# Designing a nanobody against a Solimonas aminoglycoside phosphotransferase domain-containing protein

How does a binder hold a helical surface where aromatic rings and small nonpolar residues lie among charged side chains? It must cover the greasy parts while leaving the charges either partnered or in water. This is the problem posed by the target, an aminoglycoside phosphotransferase domain-containing protein from Solimonas, possibly represented here by a single domain.

Target sequence: MLQPADIRREWPRIAAQVAAILQGDEETPEEVYAECRFGRAQLYRSADGFVVLKKYPREDTGRPELLLWLAHGEGGRDLLRQYQPQLIDIARAVGAATLAFRSRRRGFERLLDERWQLRAVEYQLKI

Starting nanobody (VHH): EVQLVESGGGLVQAGGSLRLSCVASGIDVSKTLMAWYRQPPGNERDWVATILGSWIDYADSVKGRFTVSRDNAKNTLYLQMNSLEPEDTATYYCWDSRGQIWGQGTLVTVSS

Backbone model:
């Protein structure tokens, strides 16, 4: 079961995994720490790993959305699949209309149930 | 290679003061998130304070008594501990986010 956790106490345990998830991204581990510390995101942990959730209004609709921002499963566990009922409950509790995640992996959609919908694919060209 | 070396621990009476040092090598202490943690005997390691740039944050139990500072020329992080209480007895560690390493710790014992 995922439990809310204090980023200040957990940071040494999770900082390496956060950095690995963000490798190649514009976002930094320090930004994840700050977002959690100042209440714009929330760290959750379990025996199996951790997730970081962030609620914000969608740019296109303005409706609240809960983003599964980071997820790390010990031993490669898929925490989205394992904790999906609880993540939906959290989304409802915070008034979010959608639960979303982003992945650079294309094969992830084979593991999702039929309620998930692909919303975007992003390509980049380095200048 | 990043290394952190804590020093300045010792035995002190309640109400006393100590200054801990964390000398860093292989990183620039002014460019990274650093923190102090402490582990009381027989207990889990607990958060004390965080510094990133000019921003400093303290645990409620130490706010007003402990002060974090930095000497960039010496690449050293300090923890000034005043008005020490027996509950402050612990091994104190500094930690660096970019190097993702702990120091070896320095023991502080506060006698009543």
């Amino acid at each position: 079961m995922l439990q809310p956790a204090d980023i200040r106490r957990e940071w040494p345990r999770i900082a390496a995994q956060v950095a690995a998830i963000l490798q190649g991204d514009e976002e930094t581990p320090e930004e994840v720490y700050a977002e959690c510390r100042f209440g714009r995101a929330q760290l959750y942990r379990s025996a199996d790993g951790f997730v970081v959730l962030k609620k914000y209004p969608r740019e296109d609709t303005g409706r609240p959305e809960l983003l599964l921002w980071l997820a790390h499963g010990e031993g490669g566990r898929d925490l989205l699949r394992q904790y999906q009922p609880q993540l939906i409950d959290i989304a409802r509790a915070v008034g979010a209309a959608t639960l979303a995640f982003r992945s650079r992996r294309r094969g992830f959609e084979r593991l999702l149930d039929e309620r998930w919908q692909l919303r975007a694919v992003e390509y980049q060209l380095k200048i | 290679e990043v290394q952190l070396v804590e020093s300045g621990g010792g035995l002190v009476q309640a109400g006393g003061s100590l200054r801990l040092s964390c000398v860093a090598s292989g990183i620039d202490v002014s460019k990274t998130l650093m923190a102090w943690y402490r582990q009381p005997p027989g207990n889990e390691r607990d958060w004390v304070a965080t510094i990133l740039g000019s921003w400093i944050d303290y645990a409620d139990s130490v706010k007003g008594r402990f002060t974090v500072s930095r000497d960039n020329a010496k690449n050293t992080l300090y923890l000034q501990m005043n008005s020490l209480e027996p509950e402050d007895t612990a091994t104190y560690y500094c930690w660096d986010s970019r190097g993702q390493i702990w120091g070896q710790g320095t023991l502080v014992t506060v006698s009543s």

All structures and binding effects described here come from computation, not experiment. Numbering runs sequentially along each chain rather than following an antibody scheme. Every mutation is in the binder, and each candidate is made from and compared with the incumbent, the best design so far.

## Candidate 1: M34I and R98I

In CDR1, M34 has no consistent contact with the target, while R98 in CDR3 forms a salt bridge with target E30. What happens when both become isoleucine?

Prediction: Affinity is essentially unchanged, and the starting design remains the incumbent. I34 stays out of the interface and I98 only grazes E30. The salt bridge appears dispensable, unless the two mutations offset each other.

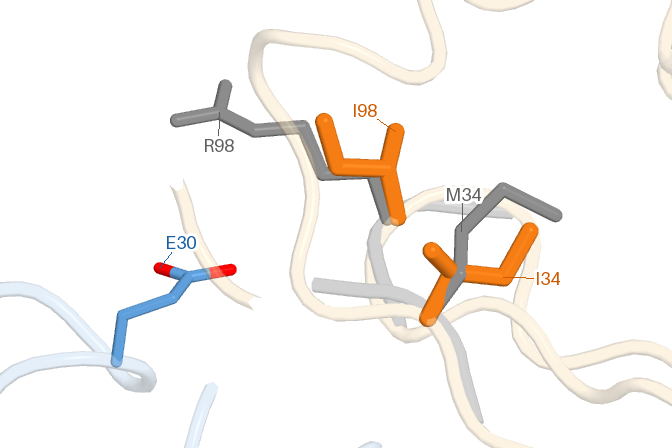
R98I, made with M34I, is shown near target E30, with old side chains gray, new ones orange and target residues blue. Here and below, any dashes link polar atoms that lie close in one sampled model; a bond that most other predictions lack is treated as absent in the text.

## Candidate 2: T50A and R98S

T50 in CDR2 lies against target Y33 and hydrogen-bonds to it, and R98 pairs with target E30. Can smaller residues serve?

Prediction: This candidate is expected to be a much weaker binder, and it cannot be placed reliably on the target. Losing the threonine hydroxyl is a plausible cause, since candidate 1 tolerates losing R98, but neither mutation is tested alone.

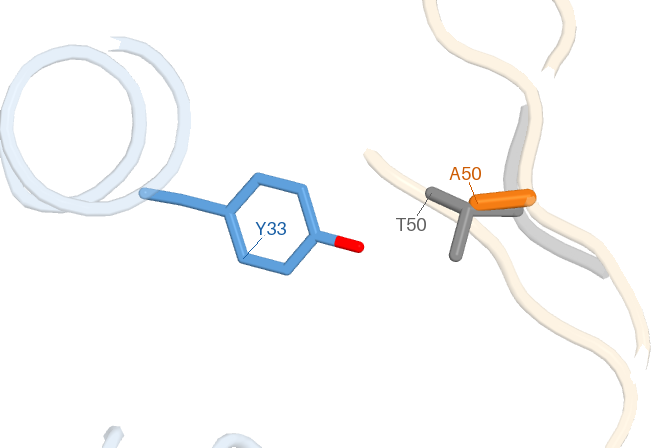
T50A is shown with target Y33.

## Candidate 3: L33S

Binder L33 in CDR1 rests against the ring of target Y33. What does serine do here?

Prediction: Affinity falls sharply, and no trustworthy binding geometry emerges. Serine is small and polar, so it probably leaves bare the aromatic surface that leucine covers.

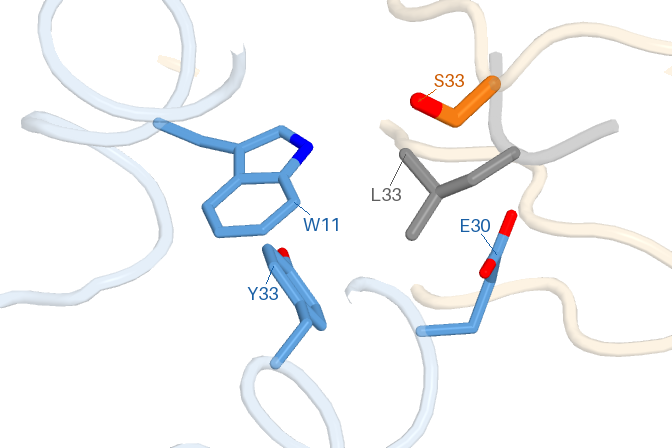
L33S is shown with target W11, E30 and Y33.

## Candidate 4: L52F

L52 in CDR2 leans on target E30. Does an aromatic ring make a difference?

Prediction: Binding is expected to stay about the same, so leucine is retained. F52 meets the same glutamate, suggesting that either bulky nonpolar side chain can fill this space.

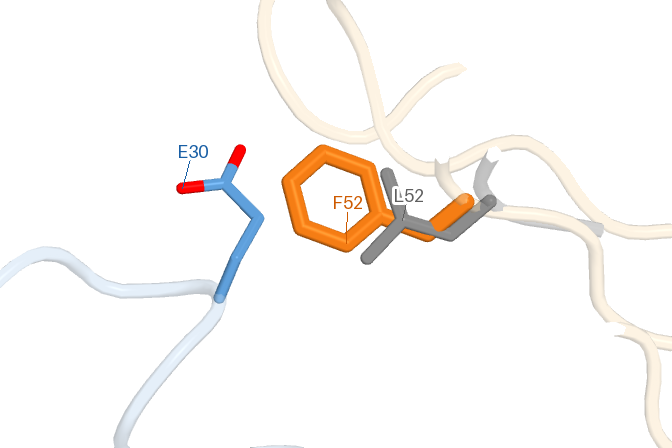
L52F is shown with target E30.

## Candidate 5: D57Q

D57 in CDR2 forms a salt bridge with target R37. Can a neutral amide take its place?

Prediction: D57Q is predicted to weaken binding greatly, leaving the binder's position uncertain. Glutamine can hydrogen-bond, but it lacks the negative charge that this arginine probably needs in a partner.

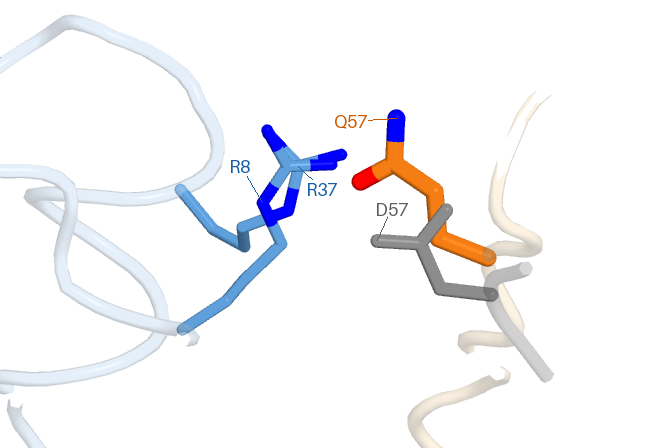
D57Q is shown with target R8 and R37.

## Candidate 6: R98P

R98 reaches from CDR3 to pair with target E30. How does proline fare?

Prediction: Affinity decreases. P98 hardly reaches E30, and binder L33 replaces L52 against that glutamate. Candidate 1 loses the same salt bridge without a net cost, so proline's constraint on the loop backbone is the likelier explanation.

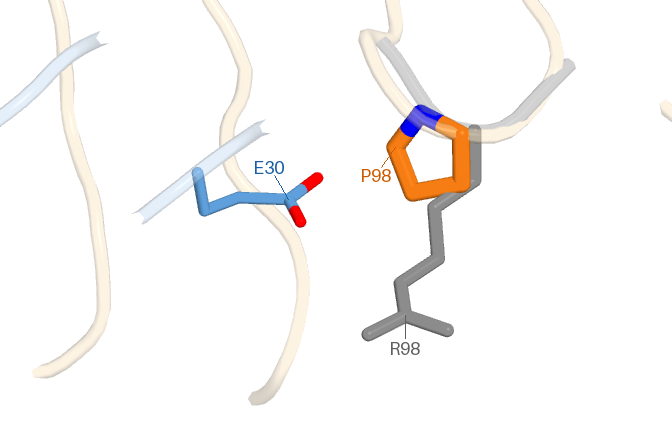
R98P is shown with target E30.

## Candidate 7: W95E

W95 in CDR3 covers target W11, P12 and A15. What follows from putting glutamate there?

Prediction: A far weaker binder is expected, with no dependable model of the complex. The mutation exchanges a broad ring for a charge facing a largely nonpolar patch, probably sacrificing both shape and hydrophobic contact.

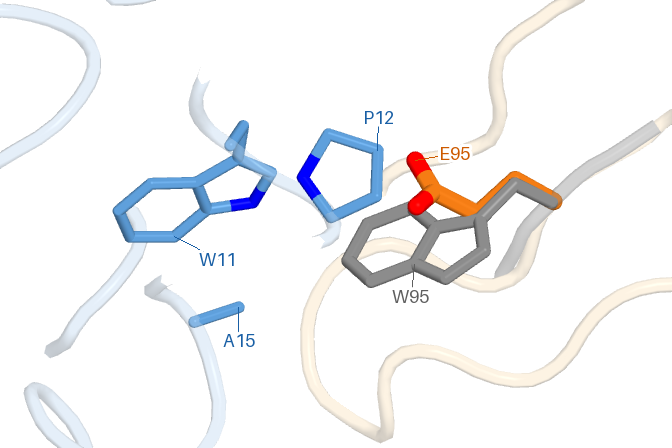
W95E, overlaid on the incumbent's pose, is shown with target W11, P12 and A15.

## Candidate 8: D57H

The carboxylate of D57 pairs with target R37. Can histidine fill that role?

Prediction: Affinity drops steeply, and the binder finds no well-defined placement. Like glutamine, histidine is polar without being anionic, which again points to charge as the requirement.

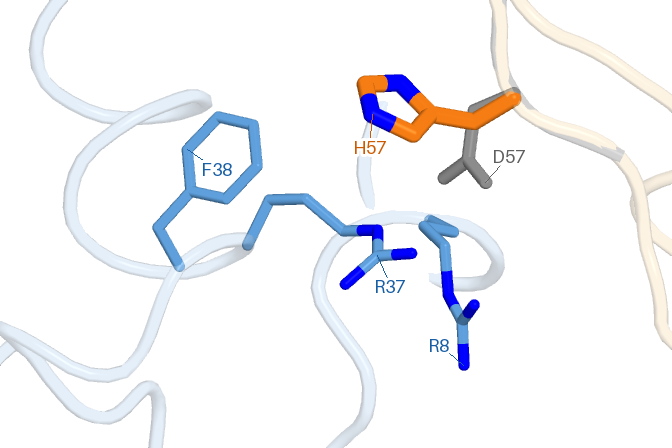
D57H, overlaid on the incumbent's pose, is shown with target R8, R37 and F38.

## Candidate 9: L33N

Binder L33 makes a nonpolar contact with target Y33. What about asparagine, which is close to leucine in size?

Prediction: The mutation is predicted to weaken binding severely, and the docking becomes unreliable. Taken with serine, this suggests that the position needs hydrophobic character as well as volume.

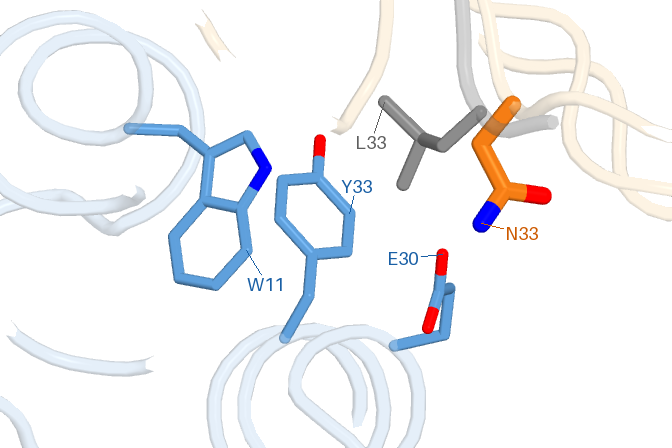
L33N, overlaid on the incumbent's pose, is shown with target W11, E30 and Y33.

## Candidate 10: V29I

V29 in CDR1 makes no lasting contact with the target. Does an extra methylene group matter?

Prediction: Affinity increases, and this candidate becomes the incumbent, carrying I29 forward. I29 also stays clear of the target, so its contacts do not explain the gain. It might help support the CDR1 loop.

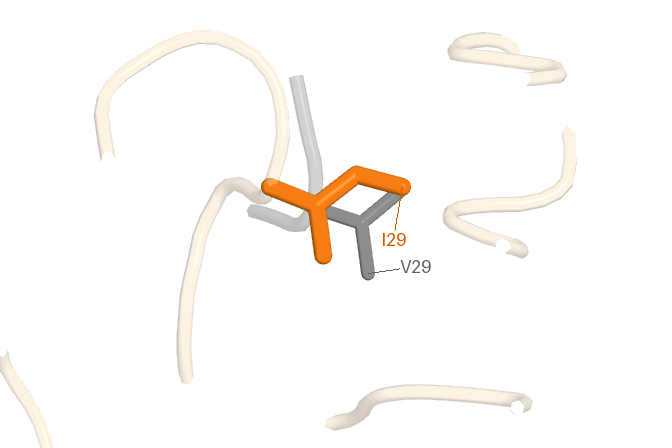
V29I is shown, with no target residue near enough to draw.

## Candidate 11: S97N

S97 in CDR3 hydrogen-bonds to target W11. What does a larger polar group do?

Prediction: There is no appreciable change in affinity, and the incumbent keeps serine. N97 hydrogen-bonds to target W11 and E30 and lies against W11, while binder Q100 regains a hydrogen bond to the backbone of target A16, also seen in the starting design. The new polar contacts may only repay the cost of displacing water.

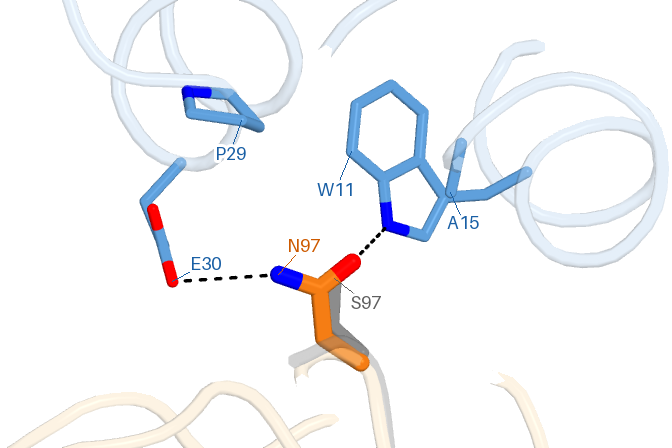
S97N is shown with target W11, A15, P29 and E30.

## Candidate 12: S54E

S54 in CDR2 does not consistently touch the target. What is the effect of a negative charge here?

Prediction: Affinity holds about level, and the mutation is not adopted. E54 finds no regular partner on the target and probably remains in water.

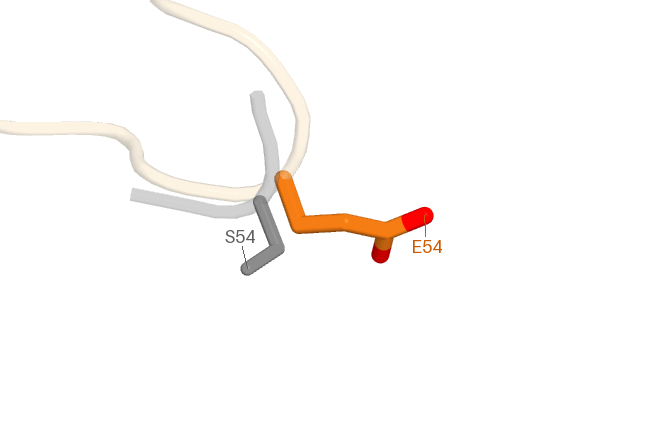
S54E is shown, with no target residue near enough to draw.

## Candidate 13: L52Q and W95N

L52 contacts target E30, and W95 spans target W11, P12 and A15. What if both become amides?

Prediction: This pair is expected to give a much weaker binder, with no credible binding arrangement. Candidate 7 makes the loss of tryptophan a likely contributor, but the share due to L52Q cannot be separated.

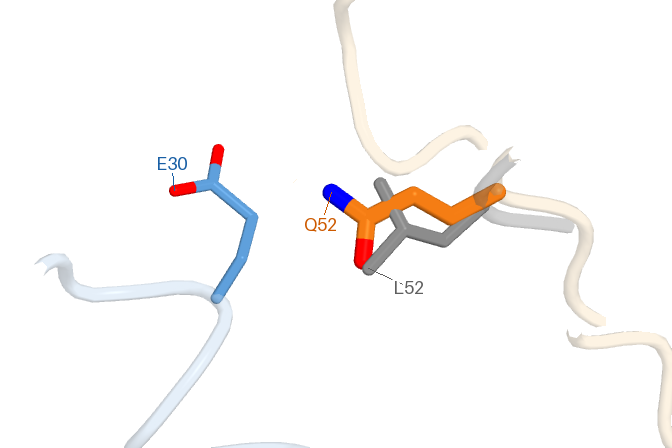
L52Q, overlaid on the incumbent's pose, is shown with target E30.

## Candidate 14: D57H

In the incumbent, which now carries I29, D57 forms salt bridges with target R8 as well as R37. How does histidine behave in this setting?

Prediction: Affinity again decreases greatly, and the complex cannot be modelled with confidence. Histidine presumably leaves both arginines without a countercharge.

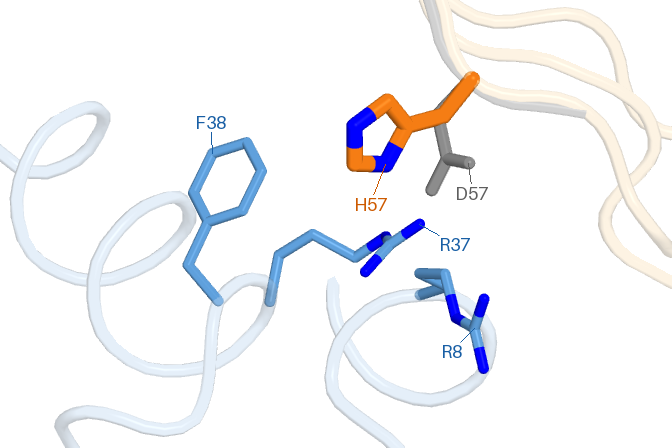
D57H, overlaid on the incumbent's pose, is shown with target R8, R37 and F38.

## Candidate 15: D57E

D57 pairs with target R8 and R37. What happens when the acid is one carbon longer?

Prediction: D57E is predicted to strengthen binding, and it joins I29 in the new incumbent. E57 bridges the same arginines, so the gain may come from extra reach and flexibility that improve their pairing.

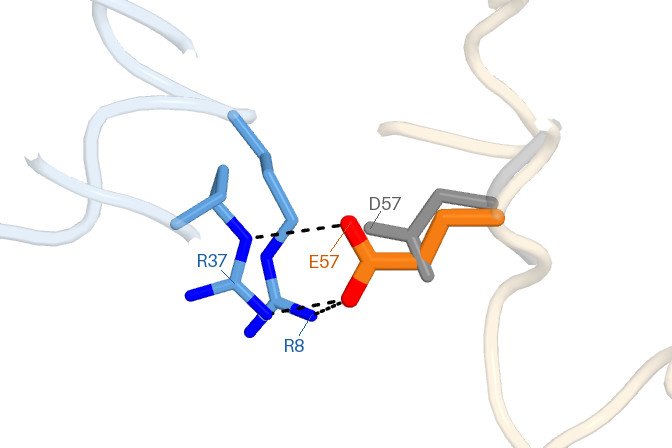
D57E is shown with target R8 and R37.

## Candidate 16: E57Q

E57 forms salt bridges with target R8 and R37. Is an amide of the same length equivalent?

Prediction: A large loss of affinity follows, and the binding mode is unresolved. Glutamine nearly matches glutamate in shape, making this the clearest indication that the charge itself matters.

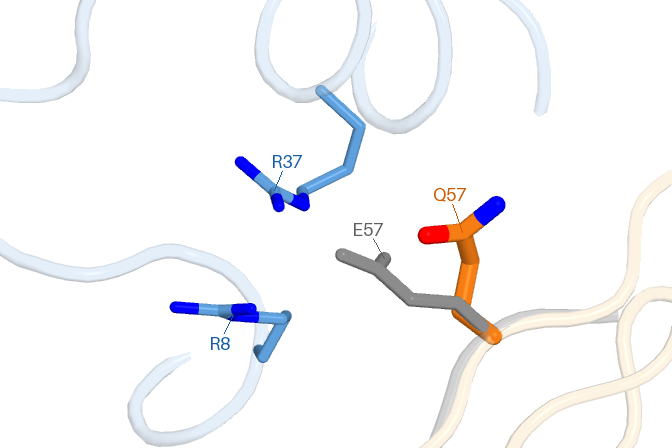
E57Q, overlaid on the incumbent's pose, is shown with target R8 and R37.

## Candidate 17: L52G

L52 sits against target E30. What does removing its side chain do?

Prediction: The result is expected to be a far weaker binder. G52 loses touch with the target, binder L33 moves against E30, and binder W55 no longer rests on target R37. Since phenylalanine is tolerated, bulk here probably supports CDR2, which glycine may also make too flexible.

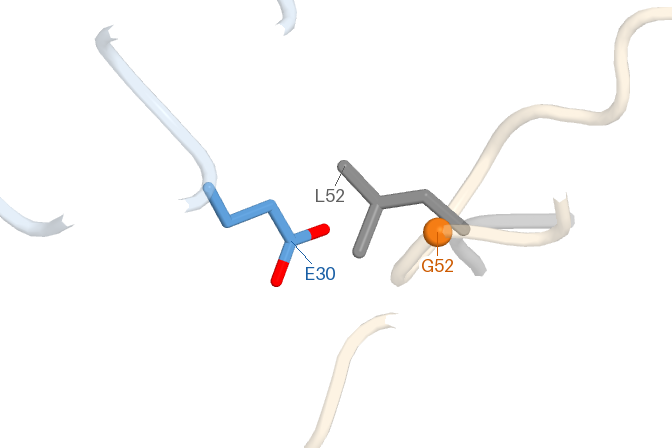
L52G is shown with target E30.

## Candidate 18: L33F and S97N

Binder L33 contacts target Y33, and S97 hydrogen-bonds to target W11. How do phenylalanine and asparagine fare together?

Prediction: Affinity increases, and both mutations enter the incumbent. F33 extends across target W11, E30 and Y33, while N97 keeps the hydrogen bond to W11 and nestles against it. S97N alone makes little difference in an earlier background, so the broader ring is the likelier contributor. However, L33F is never tested alone, and the two may cooperate.

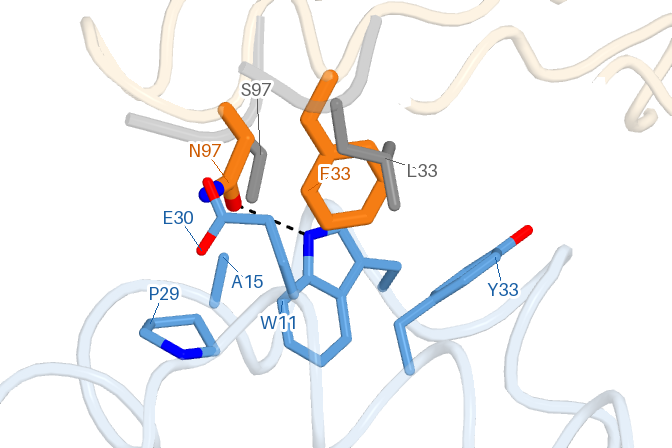
L33F and S97N are shown with target W11, A15, P29, E30 and Y33.

## The resulting design

Candidate 18 is the best overall, combining V29I, L33F, D57E and S97N. Its interface is modelled with confidence, and its predicted affinity is far above that of the starting nanobody.

Final sequence: EVQLVESGGGLVQAGGSLRLSCVASGIDISKTFMAWYRQPPGNERDWVATILGSWIEYADSVKGRFTVSRDNAKNTLYLQMNSLEPEDTATYYCWDNRGQIWGQGTLVTVSS

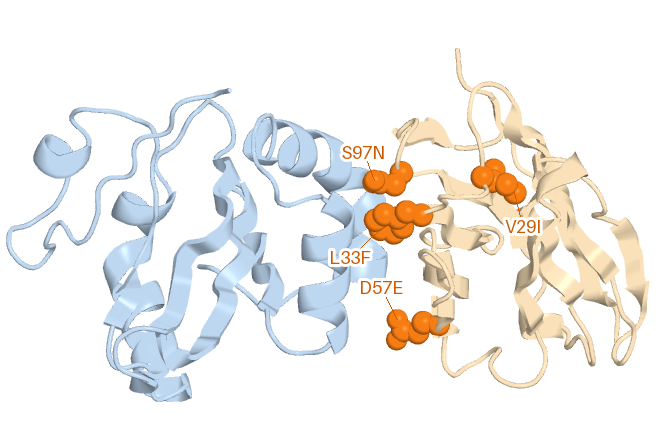
The whole complex is shown with the target pale blue, the binder pale orange and the mutated side chains as orange spheres.

## What this target wants from a binder

The predictions favor nonpolar cover for the target's rings, with an acid beside its arginines. Binder position 33 suits a large hydrophobic residue, with phenylalanine reaching target W11 and Y33, and W95 suits the patch at target W11 and P12. Position 57 needs a negative charge for target R8 and R37, preferably glutamate.

Around these, binder T50 hydrogen-bonds to target Y33, and a small polar residue at binder position 97 does the same for target W11. Isoleucine is favored at position 29 and bulk at 52, although neither consistently touches the target in the final model. The salt bridge from binder R98 appears optional and is absent from that model.

Other binder contacts persist but are untested by mutation. W55 lies against target Y33, R37 and F38, and Q100 against target A16. From the framework, D46 pairs with target R9, while Y37, W47 and W102 cover the region of target R8 and P12.

The predictions argue against polar replacements at binder positions 33 and 95, an uncharged residue at 57, glycine at 52 and proline at 98.